The target was the ribonuclease P protein component from a Chloroflexota bacterium.

Target sequence: MKRRYRLRKRRDFERLYREGQAYVHPLVVLRVAPNDVGHPRIGITVSRAVGKAVHRNKVKRRLREIMRLRLNQLAPGYDYWLIARPPSAAVSYWALDDAVTSLLQRAGLLYPTFTHEDGHEQHEARA

Starting minibinder sequence: QLEEELEELYEEYKANGADPDAFRDAIWARFDAYGFGDQEFDEDNEEFSDSLASVIEFLDAVQ

Every structure and every change in binding described here came from computation, not from measurement.

## Round 1: S49A

Introduced into the starting design, S49A produced essentially no net change in predicted binding. S49, in the binder's third helix, had formed a hydrogen bond with target K60, whereas alanine only grazed target T45. That bond appeared dispensable, as polar contacts competing with water often are. The starting design remained the parent, the best design so far and the basis for the next swap.

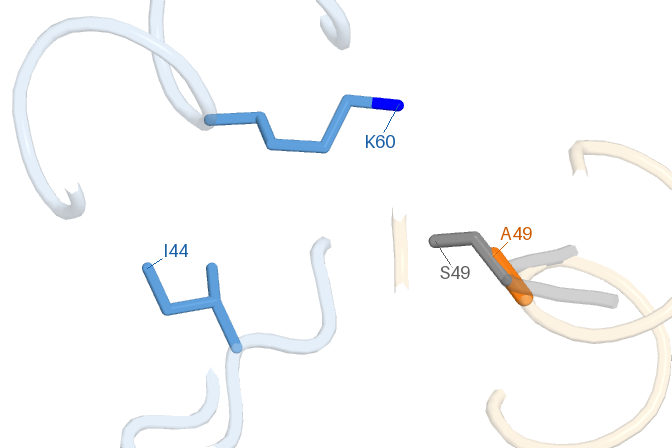
S49A beside target I44 and K60, with the old side chain in gray, the new one in orange and target residues in blue. The close-ups each come from a single predicted structure, whose polar contacts are dashed; some don't hold up in repeat predictions, and the text doesn't count them.

## Round 2: D42K

For D42K, predicted binding was down. D42, in the loop between the binder's second and third helices, had made a salt bridge with target R6. With lysine there, the binder could not be placed reliably on the target. The reversal of charge probably turned an attraction into a repulsion, and the swap was dropped.

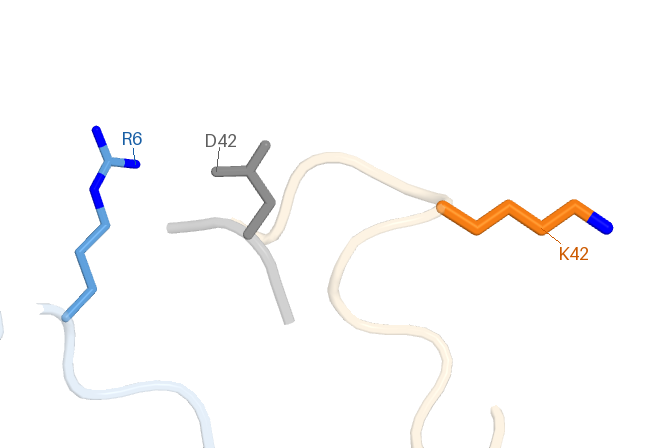
D42K laid onto the parent's pose, near target R6.

## Round 3: D44H

Modelled engagement of the target by the D44H variant waned. In the same binder loop, D44 had paired with target R6 and R64, and the variant had no well-defined binding position. Histidine, usually uncharged, was presumably a poor substitute for a carboxylate between arginines. The parent was kept.

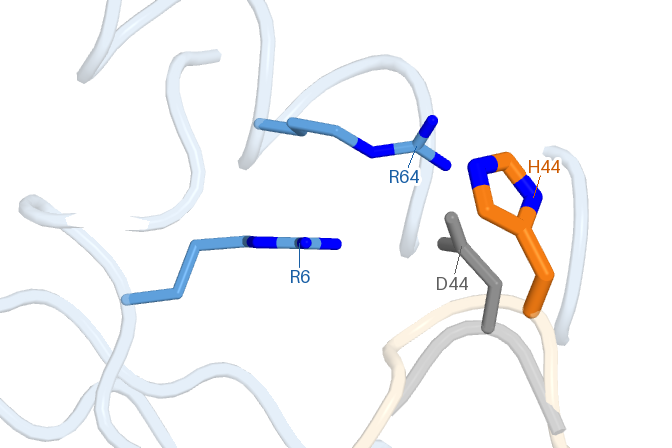
D44H with target R6 and R64.

## Round 4: N45D/S49N/I56V

The predicted affinity of N45D/S49N/I56V seemed about the same as the parent's. Binder loop position 45 made no lasting contact in either form. In the third helix, N49 gave up serine's hydrogen bond to target K60, while V56 rested against target W81 as isoleucine had. Elsewhere, binder D38 gained a salt bridge to target R11 and binder E43 settled against target R6, with no net benefit. The variant was not carried forward.

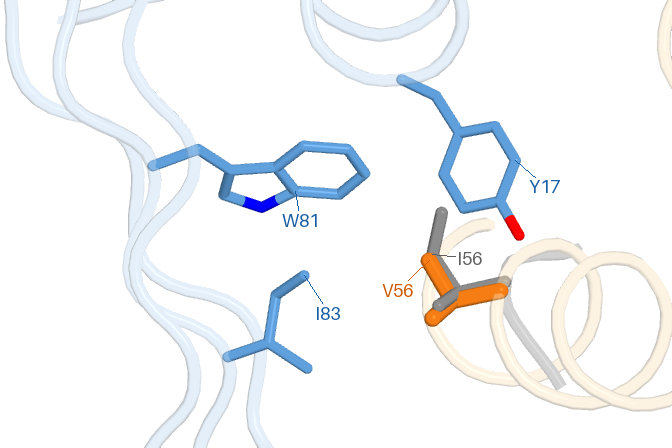
I56V with target Y17, W81 and I83.

## Round 5: D32Y/E40W/L59V/D60Y

The computed binding outcome for D32Y/E40W/L59V/D60Y, relative to the parent, was a loss. Binder D32 had formed a salt bridge with target R10, and binder E40 with target R3 and R8. Near the binder's C-terminus, L59 and D60 had both hydrogen-bonded to target Y17. No dependable model of the new complex emerged. Trading three acids for aromatics plausibly spoiled the charge match with this basic surface, though no single swap could be blamed. All four were discarded.

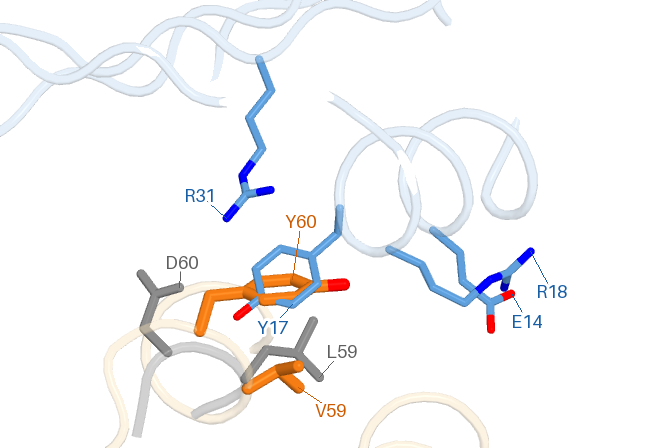
D60Y and L59V laid onto the parent's pose, with target E14, Y17, R18 and R31.

## Round 6: I56V

Judged against the parent, I56V alone conferred improved predicted binding. Isoleucine in the third helix had lain against target W81; valine kept that contact and also met target I83. The shorter side chain may have seated more snugly on this hydrophobic patch of the target's sheet. The same swap had brought no gain in round 4, suggesting that N45D, S49N or the pair had offset it there. The I56V variant became the parent.

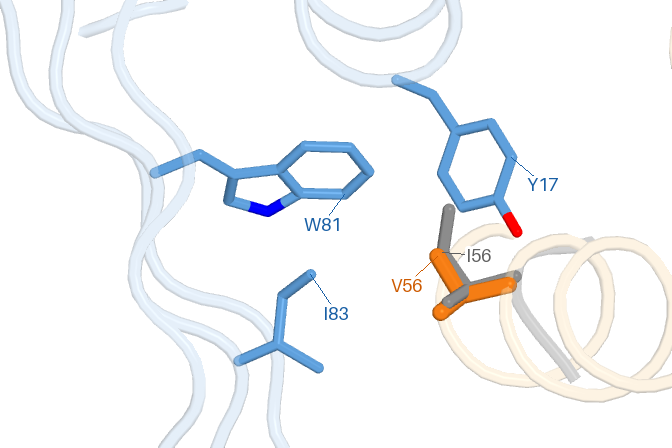
I56V beside target Y17, W81 and I83.

## Round 7: R24N/I27V

Introduced into the parent, R24N/I27V produced a predicted gain in binding. Neither of these second-helix positions had held a steady contact. N24 now hydrogen-bonded to target R18, V27 stayed out of the interface, and binder E40 picked up a salt bridge to target K9. Replacing a positive charge near an arginine with a neutral acceptor made chemical sense, but the swaps were not tested separately. Both were carried forward.

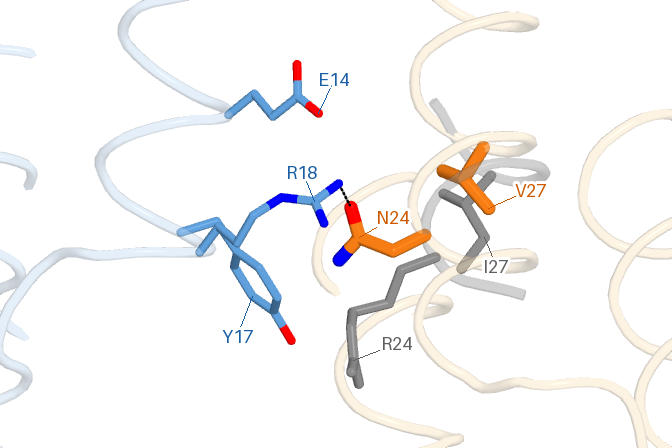
R24N and I27V with target E14, Y17 and R18.

## Round 8: N24E/S49D/S54F

For N24E/S49D/S54F, predicted binding was sharply down. Locally, each swap looked reasonable: binder E24 and D49 turned hydrogen bonds into salt bridges with target R18 and K60, respectively, and F54 leaned on target R48, which serine had only brushed. Elsewhere, however, binder W28 left target F13 for Y17, and binder E40 and D42 lost their bridges to target K9 and R6. The new pairings may have come at the expense of the wider fit. The parent was retained.

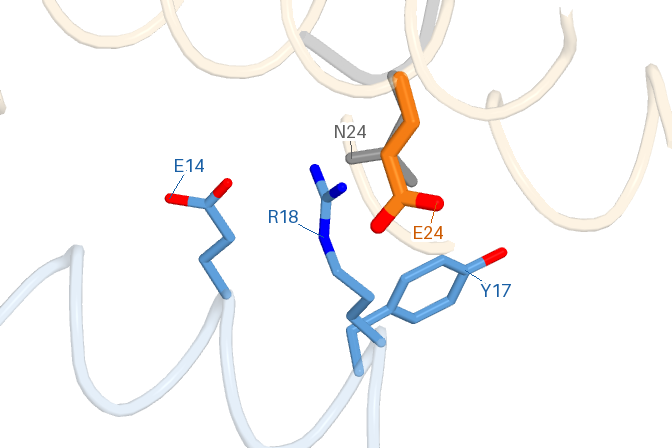
N24E with target E14, Y17 and R18.

## Round 9: F31M/F41Y

Engagement of the target by F31M/F41Y was predicted to weaken. M31, in the second helix, still lay against target R10, and Y41, in the loop, preserved the main-chain hydrogen bond to target R8. Other contacts shifted in both directions, the losses including the bond from binder N24 to target R18. The contacts at the swapped positions did not explain the decline, and both phenylalanines stayed.

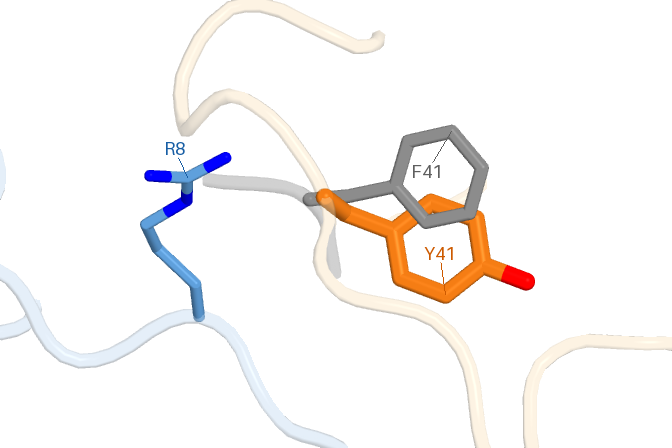
F41Y with target R8.

## Round 10: A22E/Q39R/V55A

The computed affinity of A22E/Q39R/V55A came out higher than the parent's. Binder positions 22 and 55, in the second and third helices, had no stable contact before or after, and loop position 39 only skimmed target R8. Binder E43 and F48 gained packing against target R64 and R10, respectively, while some other contacts lapsed. Nothing at the interface clearly accounted for the gain. The variant became the parent.

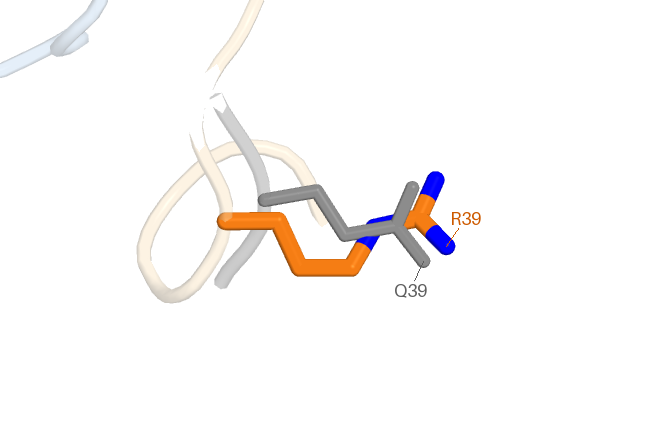
Q39R, with no target residue near enough to be drawn.

## Round 11: E3V/K14L/A18G/N45D

With the parent as the point of comparison, the predicted binding outcome for E3V/K14L/A18G/N45D was a gain. In the binder's first helix, E3 had formed a salt bridge with target R48, and valine packed against that arginine instead. The other three positions stayed clear of the target, and binder D44 lost its bridge to target R6. Arginine offers a hydrocarbon stem as well as a charge, which may have suited valine, but the source of the gain was not isolated. All four swaps were kept.

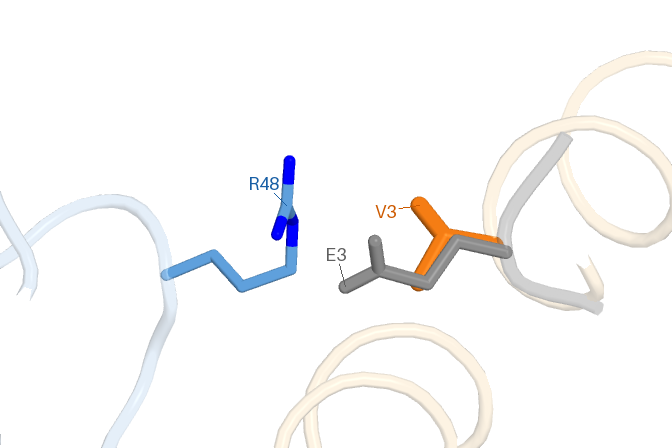
E3V with target R48.

## Round 12: E43Y/D60N

Judged against the parent, E43Y/D60N conferred greatly diminished binding in the prediction. In the binder loop, Y43 spread across target R6, I44, K60 and R64 and hydrogen-bonded to the backbone of target I42, but glutamate's salt bridge to R64 was gone. In the third helix, N60 lost aspartate's hydrogen bonds to target Y17 and only glanced off target V29 and R31. The added packing apparently could not repay the loss of one or both acids. Neither swap was adopted.

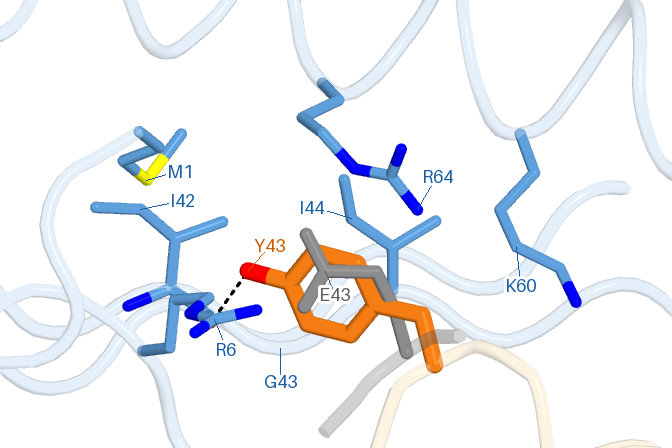
E43Y among target residues including R6, I42, I44, K60 and R64.

## Round 13: A53V

Placed in the parent, A53V produced a gain in modelled binding. Valine, like alanine, sat against target S47, but its neighbours in the third helix adjusted. Binder D50 exchanged a salt bridge with target R56 for a hydrogen bond to the backbone of target R48, binder L52 reached target T45, and binder V56 let go of target I83. In the binder loop, D44 gained a bridge to target K60. A little more nonpolar bulk seemed to reseat the helix favorably, and the swap was carried forward.

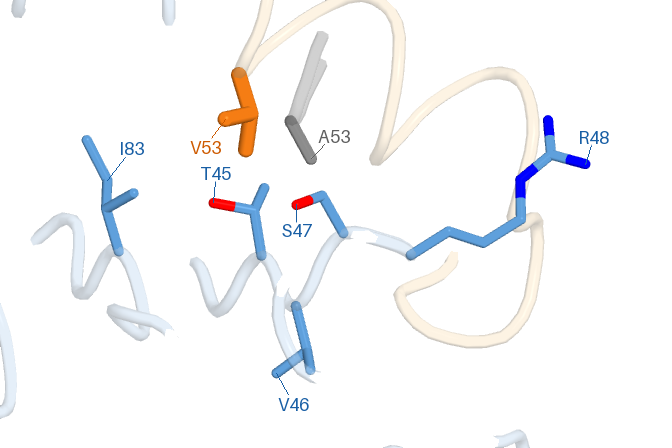
A53V with target T45, V46, S47, R48 and I83.

## Round 14: F31W/F36Y/E43W/D50E

For F31W/F36Y/E43W/D50E, computed binding was steeply down. Binder F31 had rested on target R10, with F36 at the fringe of that contact. Binder E43 had bridged to target R64, and binder D50 had held both the side chain and the backbone of target R48. The variant had no trustworthy bound arrangement. Losing the charge at position 43 was a plausible cause, as in round 12, though any of the four larger side chains might have crowded the interface. The parent stood.

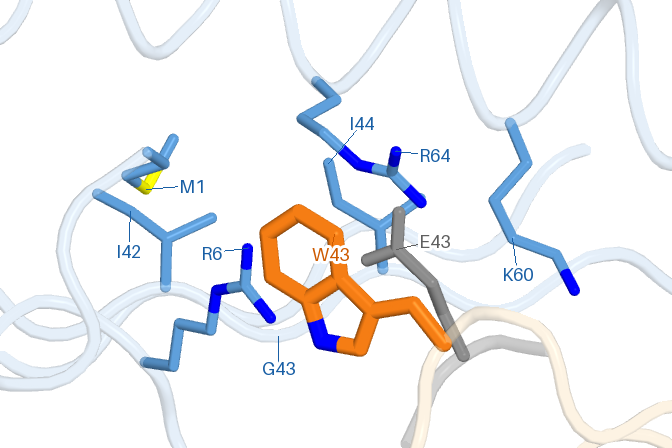
E43W among target residues including R6, I44, K60 and R64.

## Round 15: F23Y

Predicted engagement of the target by the F23Y variant waned. Neither residue at this second-helix position made steady contact with the target, yet binder D50 lost its hydrogen bond to the backbone of target R48. The added hydroxyl may have acted indirectly, through the binder's own packing. F23 was retained.

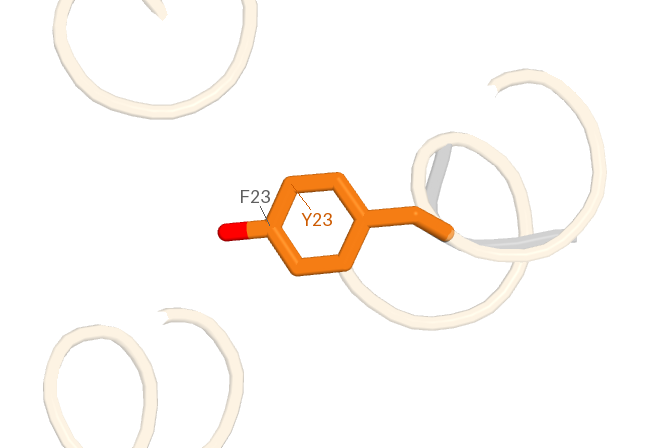
F23Y, with no target residue close enough to appear.

## Round 16: E40Q/L52H/V53A

The expected affinity of E40Q/L52H/V53A was far lower than the parent's. Binder E40 had paired with target R3 and R8, binder L52 had nestled among target F13, T45 and W81, and binder V53 had covered target S47. The variant could not be positioned with any certainty. The swaps removed a charge, put a polar ring at a largely hydrophobic site and reversed round 13, and each may have contributed. None was kept.

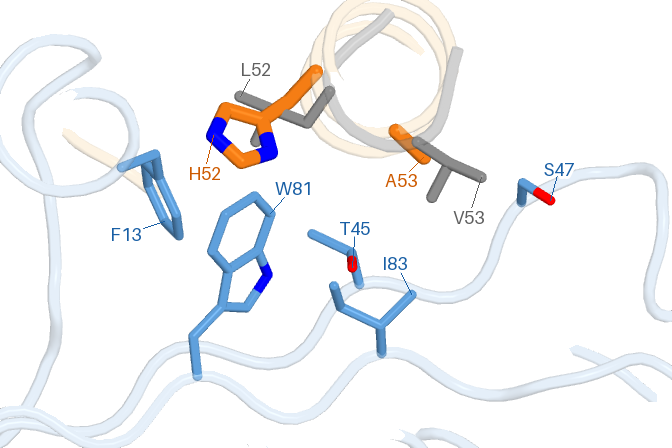
L52H and V53A laid onto the parent's pose, with target F13, T45, S47, W81 and I83.

## Round 17: P20L

The predicted binding outcome for P20L, set against the parent, was a loss. This position, early in the binder's second helix, had no persistent target contact in either form, so the interface offered no explanation. Proline often favors the first turn of a helix and may have helped shape the binder. It stayed in place.

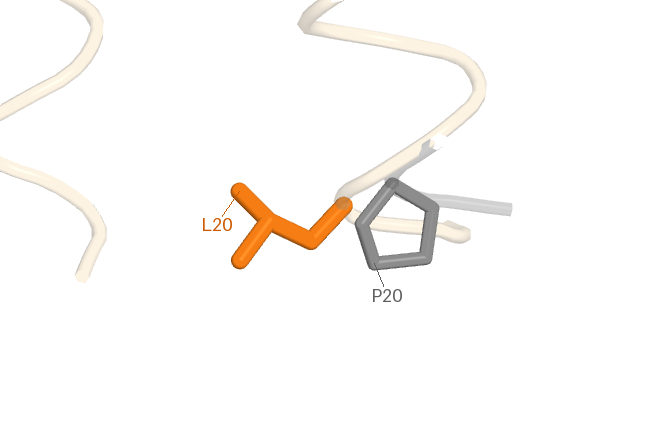
P20L, with no target residue near enough to be shown.

## Round 18: F36L/G37Y/E43D/D44T

Judged against the parent, F36L/G37Y/E43D/D44T conferred much poorer predicted binding. Within the binder loop, F36 and G37 had only brushed target R10, whereas E43 and D44 had both engaged target K60 and R64. The variant's placement was left unresolved. Shortening one acid and neutralizing the other probably disturbed those pairings, although replacing glycine could also have reshaped the loop. The swaps were rejected.

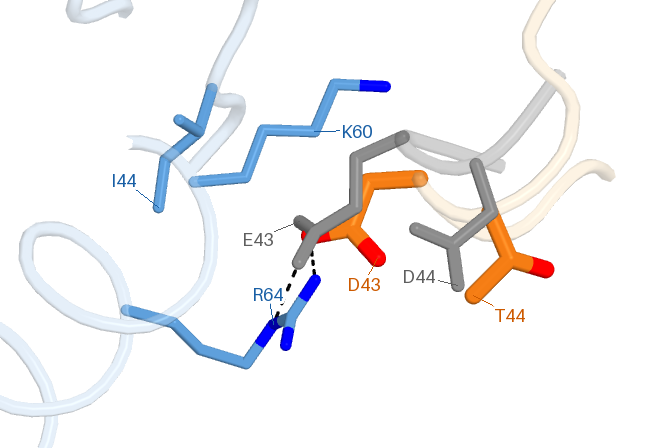
E43D and D44T with target I44, K60 and R64.

## The resulting design

The best design overall was the parent established in round 13. It carried E3V/K14L/A18G/A22E/R24N/I27V/Q39R/N45D/A53V/V55A/I56V, had a confidently modelled interface and was predicted to bind far better than the starting design.

Final sequence: QLVEELEELYEEYLANGGDPDEFNDAVWARFDAYGFGDREFDEDDEEFSDSLVSAVEFLDAVQ

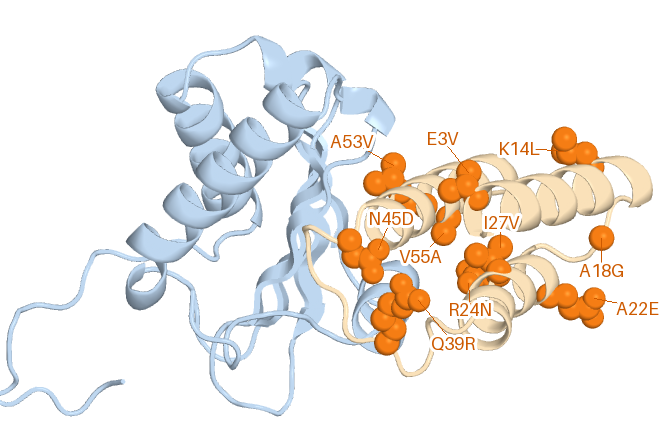
The whole final complex, with the target in pale blue, the binder in pale orange and side chains that differ from the start as orange spheres.

## What the target favored

The predictions favored a binder that met the target's arginines and lysines with well-placed acids. In the final model, binder E40 paired with target R3 and R8, and binder E43 and D44 held the site formed by target K60 and R64. Binder D25, D32, E46, D50 and D60 bridged to target R18, R10, R56, R48 and R31, respectively, while the backbone of binder F41 bonded to that of target R8.

Alongside these charges, the models favored modest aliphatic side chains on the third helix: L52 against target F13, T45 and W81, V53 against target S47, V56 against target Y17 and W81, and L59 against target Y17. The valines at 53 and 56 were the only gains traced to single swaps. The second helix presented the aromatics W28 and F31 to target R10 and the neutral, polar N24 to target R18.

The predictions disfavored removing the acid at binder position 42 or 44, even though D42 held no steady contact in the final model. Every combination that altered binder E40, E43, L52 or D60 also fared worse, as did the swaps at P20 and F23, away from the interface. Extra salt bridges or aromatic bulk were no guarantee of better predicted binding, and appeared best avoided where they displaced established contacts.